Mutations in an antibody Fv directed at a bacterial DUF2949 protein

A helical phenylalanine, flanked by isoleucines and lying between an arginine and an acidic patch, distinguished the site that this antibody Fv was modelled to occupy on a bacterial DUF2949 domain-containing protein. All structures were computed, and each effect came from comparing predicted interfaces rather than from measurement.

Target sequence: MNNYVSREMIIYLFNVLGLDESTIELGIKLSLKNNTPLPILLWSYGMLTIEELDKLYSFLFQKMD

Starting Fv: VH: QVQLVQSGAEVKKPGSSVKVSCKASGGSFRDFGISWVRQAPGQGLEWMGWIIPIIGHTNYAQKFQGRVIITADESSNTAYMELNSLKSEDTAVYYCAKLNLPNEYTISDYNRNTLDIWGQGTMVTVSS VL: DIVLTQTPLSLPVSLGDQASISCRSSQSLLQSDGNSYLHWYLQKPGQSPKLLIYKVSNRFSGVPDRFSGSGSGTDFTLKISRVEAEDLGVYFCSQGGNTSPYTFGAGTKLELK

Co-folded model of the target and the binder:
């Protein structure tokens, strides 16, 4: 695992934001291929709204503390 | 293999509270969550709520909202369910169960959000 | 909340019989990923529940192939091709997606005639 994809991202996307498994799996593949953070990649493909992206990054920044 | 061991039986008076513990071994709260399910004598299963410790996320059944507090201590690998303002109808066996979570290796392999491993149950009796 | 209605509530059988248990959901369980998050648990007398079938038709590890699940939308079925003594107990269907609250059916007691 690298800094583009984390377990916390995956669990938040799945259990909080409600993205399905196949969307997350595709997002992971594309994130690693394109060297783009998973949340940003999903947002750019229209799989997250800007509001959902903001919620996820707010959570991740709090977790870093 | 993950195992869940719960605290012992309790007898409580109406209006009091109970806090049941659920200690996990063979796995880390980074990898799974804990659901709480109860069963009144001779009755079916009733989901109370979950906690996903790695992200600090709780979700409670509407029936228990305001009376139940589910917490986890990652350092001791122990989850807790506290039920307040006990009534006789809260007499039940209380189970914790392992909530499967996705990760980067098993996103497509999954009995996810199933309750695959259950604790032995904790009988809570509420009587005057 | 999604209500799951199980029928029958009691199912008396002889060993070797085929058994069929129905679970009906108050609304469709089909998610955008094409999966229905409908699961089956077995609780044997004096034991904790154990996962049997997940996502309609997938047998959990160690579950014999005499157990099968089927269904779609709102109607789901658990079948046991030949009932054995170890299969006796109470069967629960449940639903719970990635964010949805879990609910359980009332249970079906599989018992000897």
């Amino acid at each position: 695992m690298n800094n583009y994809v984390s377990r916390e991202m995956i669990i938040y996307l799945f259990n909080v934001l409600g993205l399905d498994e196949s969307t997350i799996e595709l997002g992971i593949k594309l994130s690693l291929k394109n060297n783009t953070p998973l949340p940003i990649l999903l947002w750019s493909y229209g799989m997250l709204t800007i509001e959902e992206l903001d919620k996820l990054y707010s959570f991740l920044f709090q977790k870093m503390d | 293999q993950v195992q869940l061991v719960q605290s012992g039986a309790e007898v409580k008076k109406p209006g009091s509270s109970v806090k049941v513990s659920c200690k996990a071994s063979g796995g880390s709260f980074r990898d799974f969550g804990i659901s709480w399910v109860r069963q009144a004598p001779g009755q079916g299963l009733e989901w109370m709520g979950w906690i996903i410790p790695i992200i600090g996320h709780t979700n409670y059944a509407q029936k228990f909202q305001g009376r139940v507090i589910i917490t986890a201590d990652e350092s001791s690998n122990t989850a807790y369910m506290e039920l307040n303002s006990l009534k006789s109808e809260d007499t039940a066996v209380y189970y914790c169960a392992k909530l499967n979570l996705p990760n980067e290796y098993t996103i497509s392999d999954y009995n996810r959000n199933t309750l695959d491993i259950w604790g032995q149950g904790t009988m809570v009796t509420v009587s005057s | 909340d999604i209500v799951l209605t199980q029928t029958p509530l009691s199912l008396p059988v002889s060993l070797g019989d085929q058994a069929s248990i129905s679970c009906r959901s108050s609304q469709s369980l089909l998610q955008s990923d094409g999966n229905s998050y409908l699961h089956w648990y077995l609780q044997k007398p004096g034991q904790s529940p154990k996962l049997l079938i997940y996502k309609v038709s997938n047998r959990f590890s160690g579950v014999p192939d005499r157990f099968s699940g089927s269904g779609s939308g709102t109607d789901f079925t658990l079948k046991i091709s030949r009932v054995e003594a170890e299969d006796l107990g109470v069967y629960f269907c449940s639903q719970g997606g990635n964010t949805s609250p879990y609910t359980f059916g009332a249970g079906t007691k599989l018992e000897l005639k």

Numbering is sequential along each chain. Antibody residues are marked VH or VL, and unmarked residues belong to the target. Initially, VH loops covered Arg7, Ile11 and Phe14, while VL approached the Gly18 to Asp20 loop. Each round was compared with the best design so far, called the working design.

In round 1, VH D31E+I55W+N103W was predicted to be strongly deleterious. VH Asp31 in CDR-H1 had formed a salt bridge with Arg7, VH Asn103 in CDR-H3 had rested against that arginine, and VH Ile55 in CDR-H2 had contacted Glu8, Ile11 and Phe59. The variant could not be placed reliably, so its contacts were unknown, and it was discarded.

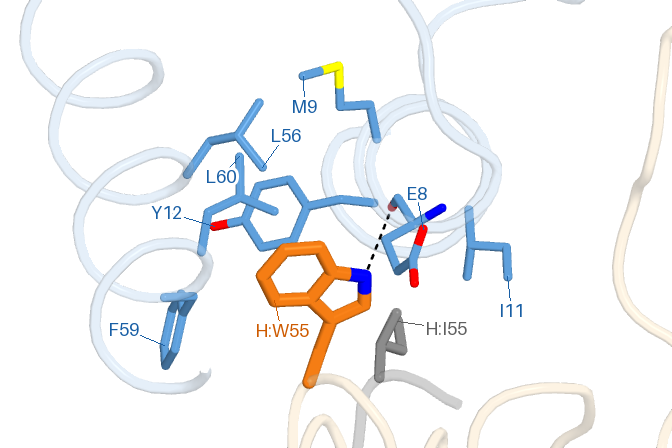
VH I55W near Glu8, Ile11 and Phe59, with the old side chain gray, the new one orange and target residues blue. In every panel, a dashed line is a polar contact in that particular model; the text goes by what most predictions agree on, which may be fewer bonds.

Round 2 introduced VL Y37W, which was predicted to be beneficial. This CDR-L1 tyrosine had only grazed Glu21, whereas tryptophan reached Phe14. Gaining an aromatic contact plausibly helped in this setting, and the variant became the working design.

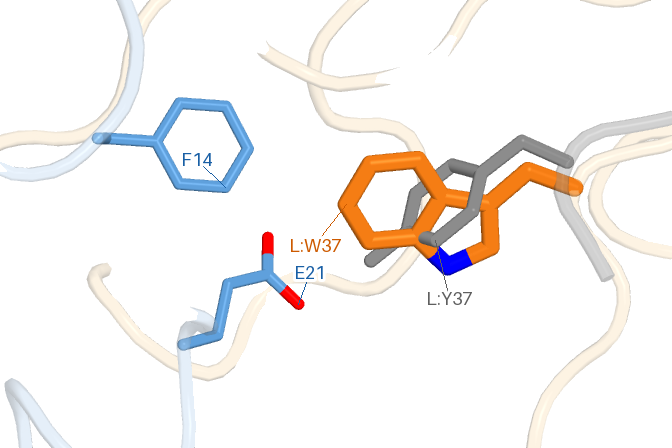
VL Y37W beside Phe14 and Glu21.

VH T106N+R112L, in round 3, was predicted to be beneficial and was carried forward. In CDR-H3, VH Arg112 had lain against Phe14 and Glu21, and leucine kept only the phenylalanine, a natural partner for a nonpolar side chain. VH residue 106 made no lasting contact in either form, and VH Glu104 lost its salt bridge to Arg7. These changes did not clearly explain the gain.

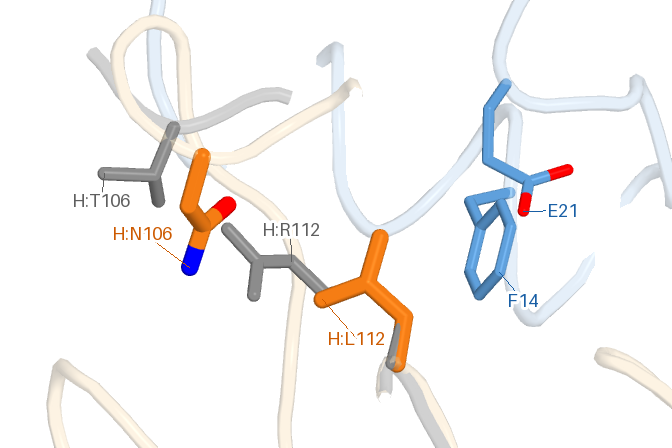
VH T106N+R112L with Phe14 and Glu21.

Round 4 combined VH D31S+P102F+L112G with VL N98R and was predicted to be strongly deleterious. VH Ser31 gave up the Arg7 salt bridge, and VH Gly112 left Phe14. VH Pro102 in CDR-H3 had nestled against Ile10, Ile11 and Phe14; phenylalanine traded Ile11 for Glu21 and Ile24. In CDR-L3, VL Arg98 gained a salt bridge to Glu21 but lacked the asparagine's hydrogen bond to the Phe14 backbone. The losses apparently outweighed the new ion pair, and nothing was kept.

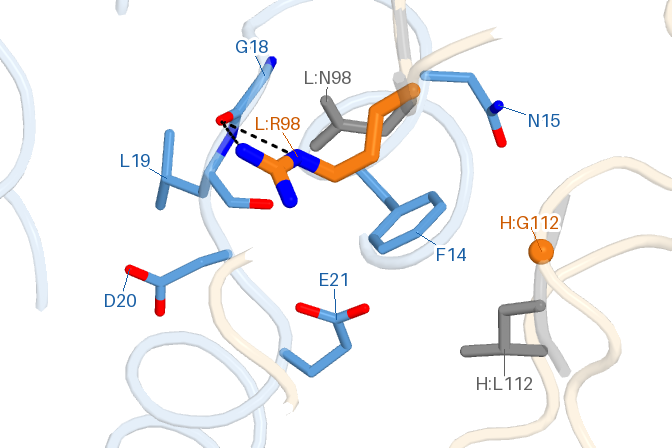
VL N98R and VH L112G near Phe14, Asp20 and Glu21.

A deleterious effect was predicted for VH P102A+N113Q with VL S32A in round 5. VH Ala102 only skimmed the isoleucines that proline had covered, and VL Ala32 lacked the hydroxyl that had bonded to Asp20. VH Gln113 preserved the asparagine's Phe14 contact and Asn15 hydrogen bond, making the smaller side chains the likelier causes. The variant was dropped.

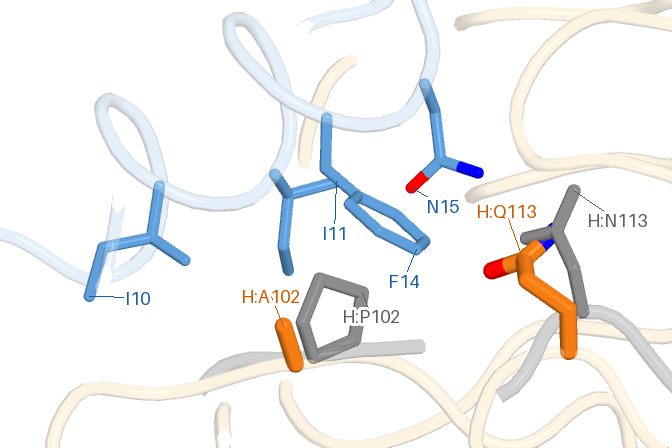
VH P102A+N113Q with Ile10, Ile11, Phe14 and Asn15.

In round 6, VH T58I+S108P+D109Y+Y110K was predicted to be beneficial. VH Asp109 had been at the edge of the like-charged Glu21, whereas tyrosine lay along Glu21 and Glu25 and formed a backbone hydrogen bond with Glu25. The other mutated positions made little or no contact. VH Ile107 shifted from Glu21 and Ile24 to Ile28, and VH Glu104 regained Arg7. Replacing an acid with a ring beside the glutamates may have helped, though this was not isolated. All four mutations were retained.

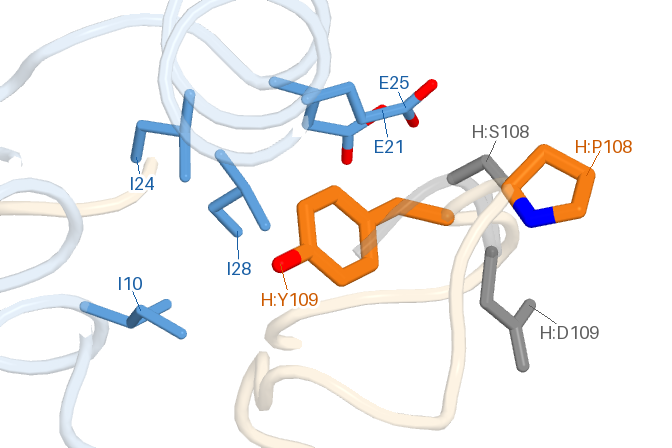
VH S108P+D109Y near Glu21, Glu25 and Ile28.

VH P102F+Y109L was predicted to be deleterious in round 7 and was rejected. VH Phe102 again exchanged Ile11 for Glu21 and Ile24. VH Leu109 lost the tyrosine's hold on Glu25 and merely brushed Glu21, while VH Ile107 left Ile28. Either mutation could have disturbed the seating of CDR-H3.

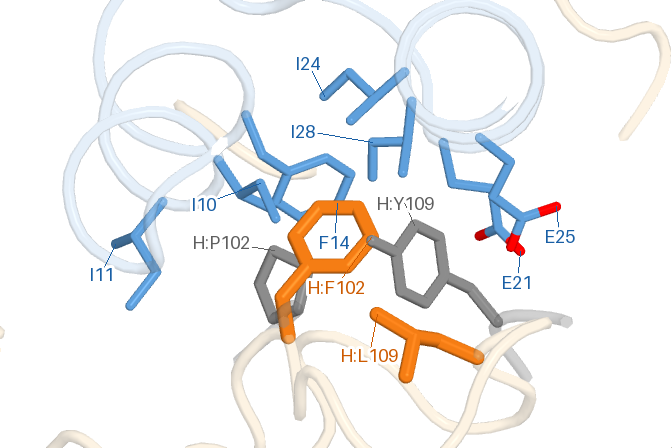
VH P102F+Y109L with Ile11, Phe14, Glu21 and Glu25.

Round 8 paired VH I107N with VL T99I, a combination predicted to be strongly deleterious. VL Ile99 contacted Asn15 and Val16 just as threonine had. VH Asn107, however, lost the isoleucine's packing against Glu25 and Ile28, and the hydrogen bond from VH Tyr109 to Glu25 disappeared. A polar amide probably suited Ile28 poorly. Neither mutation was kept.

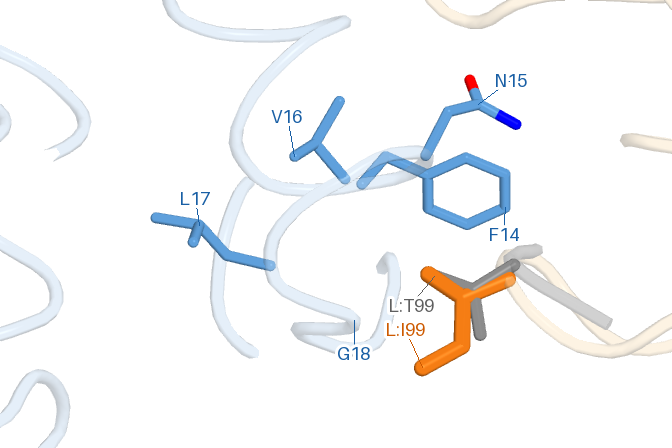
VL T99I beside Asn15 and Val16.

For VH N103F+E104M in round 9, the predicted effect was strongly deleterious. VH Phe103 largely withdrew from Arg7, and VH Met104 exchanged the Arg7 salt bridge for contacts with Val5, Ser6 and Ile10. Further along the loop, VH Ile107 lost Ile28 and VH Tyr109 lost Glu25, suggesting that CDR-H3 had been displaced. The working design stayed unchanged.

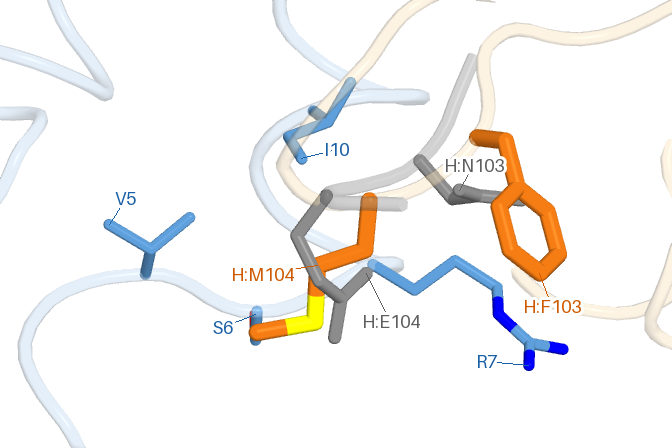
VH N103F+E104M with Val5, Arg7 and Ile10.

Round 10 tested VH D31N+I55V+P102F+Y109F, which was predicted to be strongly deleterious. VH Asn31 replaced the Arg7 salt bridge with a backbone hydrogen bond, and VH Phe102 left Ile11 and Phe14 for Arg7. VH Val55 lost Glu8 but added Tyr12 and Val16, while VH Phe109 kept the tyrosine's contacts. The lost charge and central packing seemed the likeliest costs, and the set was discarded.

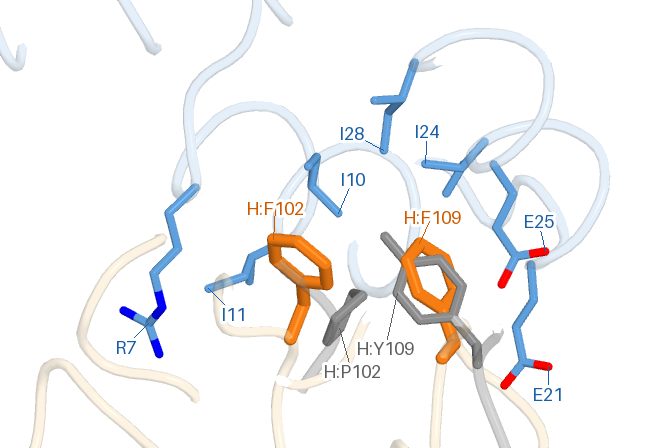
VH P102F+Y109F near Arg7, Ile10, Glu21 and Glu25.

In round 11, VH I52F+I55F was predicted to be strongly deleterious and was set aside. VH Ile52 had rested against Asn15, and VH Ile55 against Glu8, Ile11 and Phe59. As in round 1, an aromatic residue at VH position 55 coincided with an unreliable placement. This hinted at limited room, although other mutations were present both times.

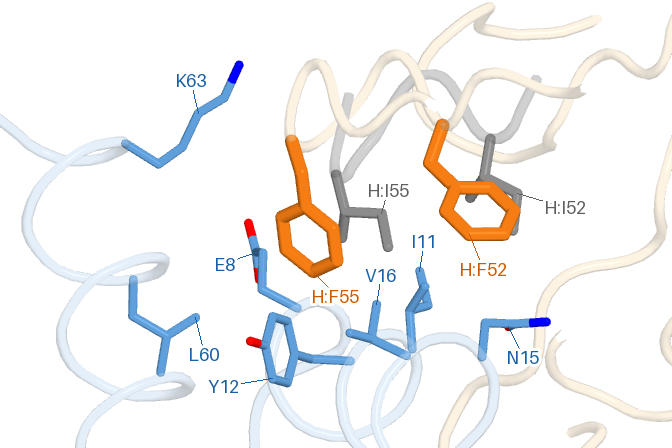
VH I52F+I55F with Glu8, Ile11 and Asn15.

The prediction for VH E104F+Y109H, in round 12, was a deleterious effect. VH Phe104, like methionine before it, abandoned Arg7 for Val5, Ser6 and Ile10. VH His109 lost Glu25 and scarcely reached Glu21, and VH Ile107 came away from Glu25 and Ile28. The new nonpolar contacts apparently did not compensate, and the pair was rejected.

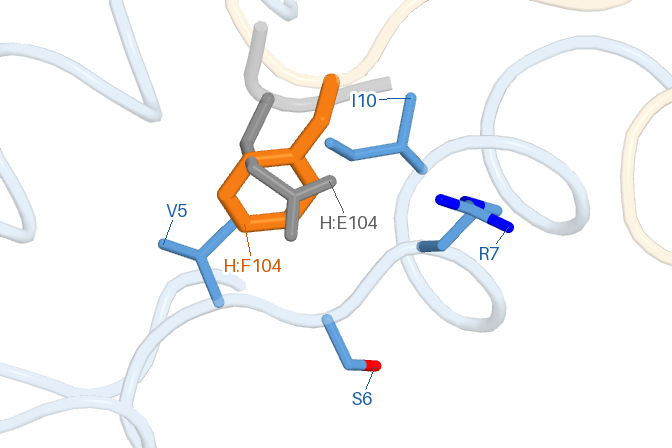
VH E104F near Val5, Arg7 and Ile10.

Round 13, the reversion VL W37Y, was predicted to be neutral. Tyrosine now contacted Phe14 as tryptophan did, and also hydrogen-bonded to Glu21, while VL Asp33 gained bonds to the backbone of Glu21 and Ser22. With the remodelled CDR-H3, either ring seemed adequate. Tryptophan remained in the working design.

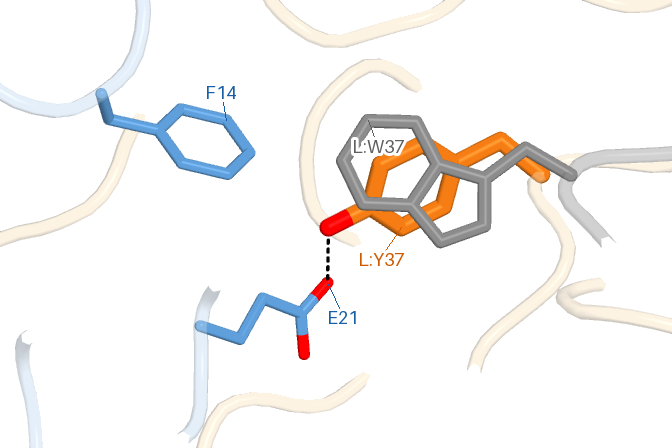
VL W37Y beside Phe14 and Glu21.

VL W37Y+S100G+Y102I was predicted to be beneficial in round 14 and became the working design. VL Tyr37 and VL Asp33 behaved as in round 13, and VL Asn98 lost its bond to the Phe14 backbone. Because the reversion alone had been neutral, the gain appeared to require one or both CDR-L3 mutations. Neither position contacted the target steadily before or after, so any effect was presumably indirect.

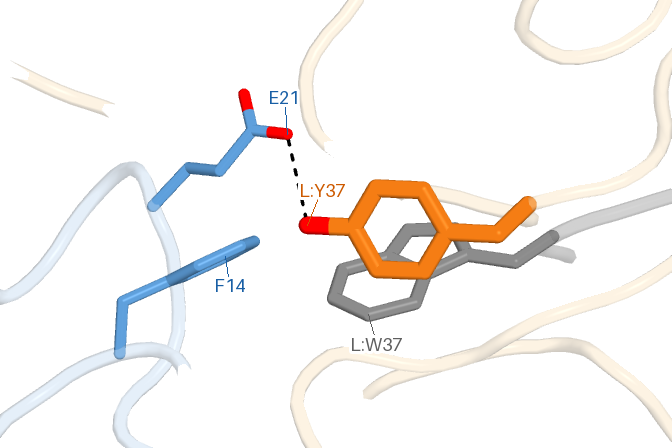
VL W37Y with Phe14 and Glu21.

In round 15, VH P102L+L112G with VL N98R was predicted to be strongly deleterious. VH Leu102 lost Ile11, and VH Gly112 had no side chain to cover Phe14 and Glu21. VL Arg98 kept the asparagine's hydrogen bonds and added contacts with Leu19 and Asp20, but the VH links from Glu104 to Arg7 and Ile107 to Ile28 vanished. Poorer CDR-H3 packing was a plausible cause, and the variant was dropped.

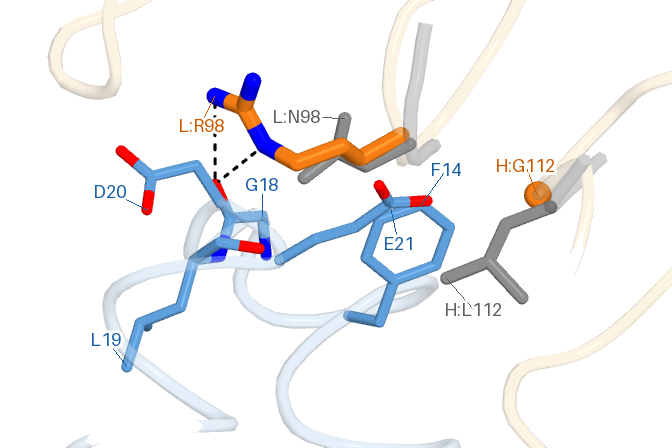
VL N98R and VH L112G near Phe14, Leu19 and Asp20.

A strongly deleterious effect was predicted in round 16 for VH I54S+N103S+P108Y with VL N98R. VH Ser54 retained a backbone hydrogen bond with Lys63 but lost the isoleucine's packing against Arg7 and Glu8. VH Ser103 still met Arg7, VH Tyr108 gained Glu25 and Lys29, and VL Arg98 behaved as in round 15. The same VH Glu104 and VH Ile107 contacts were lost, perhaps outweighing the additions. None was adopted.

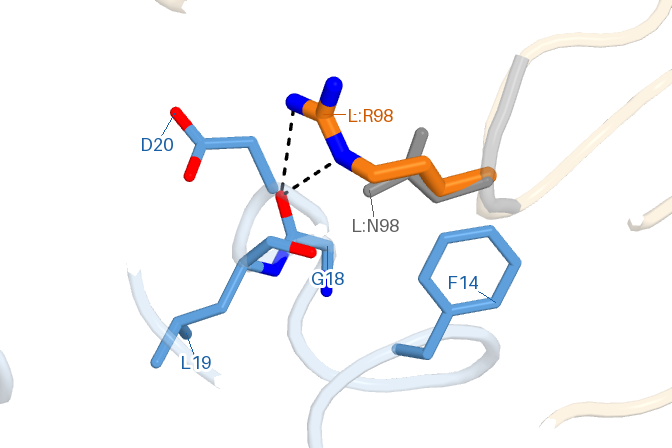
VL N98R with Phe14, Gly18, Leu19 and Asp20.

The best design was therefore that of round 14, which carried VH T58I+T106N+S108P+D109Y+Y110K+R112L and VL S100G+Y102I. Its interface was modelled with confidence and predicted to be much better than the starting one.

Final Fv: VH: QVQLVQSGAEVKKPGSSVKVSCKASGGSFRDFGISWVRQAPGQGLEWMGWIIPIIGHINYAQKFQGRVIITADESSNTAYMELNSLKSEDTAVYYCAKLNLPNEYNIPYKNLNTLDIWGQGTMVTVSS VL: DIVLTQTPLSLPVSLGDQASISCRSSQSLLQSDGNSYLHWYLQKPGQSPKLLIYKVSNRFSGVPDRFSGSGSGTDFTLKISRVEAEDLGVYFCSQGGNTGPITFGAGTKLELK

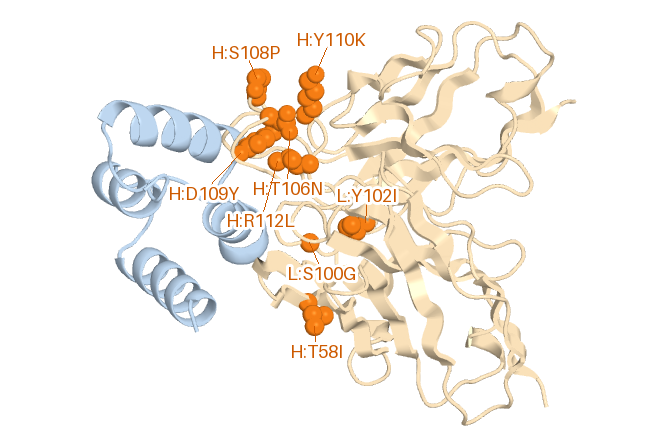
The final complex, with the target pale blue, the Fv pale orange and side chains differing from the start as orange spheres.

Overall, the predictions favored compact nonpolar side chains over Ile10, Ile11 and Phe14, namely VH Ile55, Pro102 and Leu112, with tyrosine or tryptophan at VL position 37. Along Glu21 to Ile28, they favored a ring and a branched hydrophobe, VH Tyr109 and Ile107. The preferred polar partners were acids for Arg7 (VH Asp31 and Glu104), bases for Glu8 and Glu21 (VH Arg30 and VL Lys55), and hydrogen-bonding groups for Asn15 and the Gly18 to Asp20 loop (VH Asn113, VL Asn98 and VL Ser32). They disfavored designs that replaced VH Pro102, put aromatics at VH position 55, removed the acids facing Arg7, or introduced VH Gly112 or VL Arg98. Those mutations always came with others, so their individual costs remained uncertain.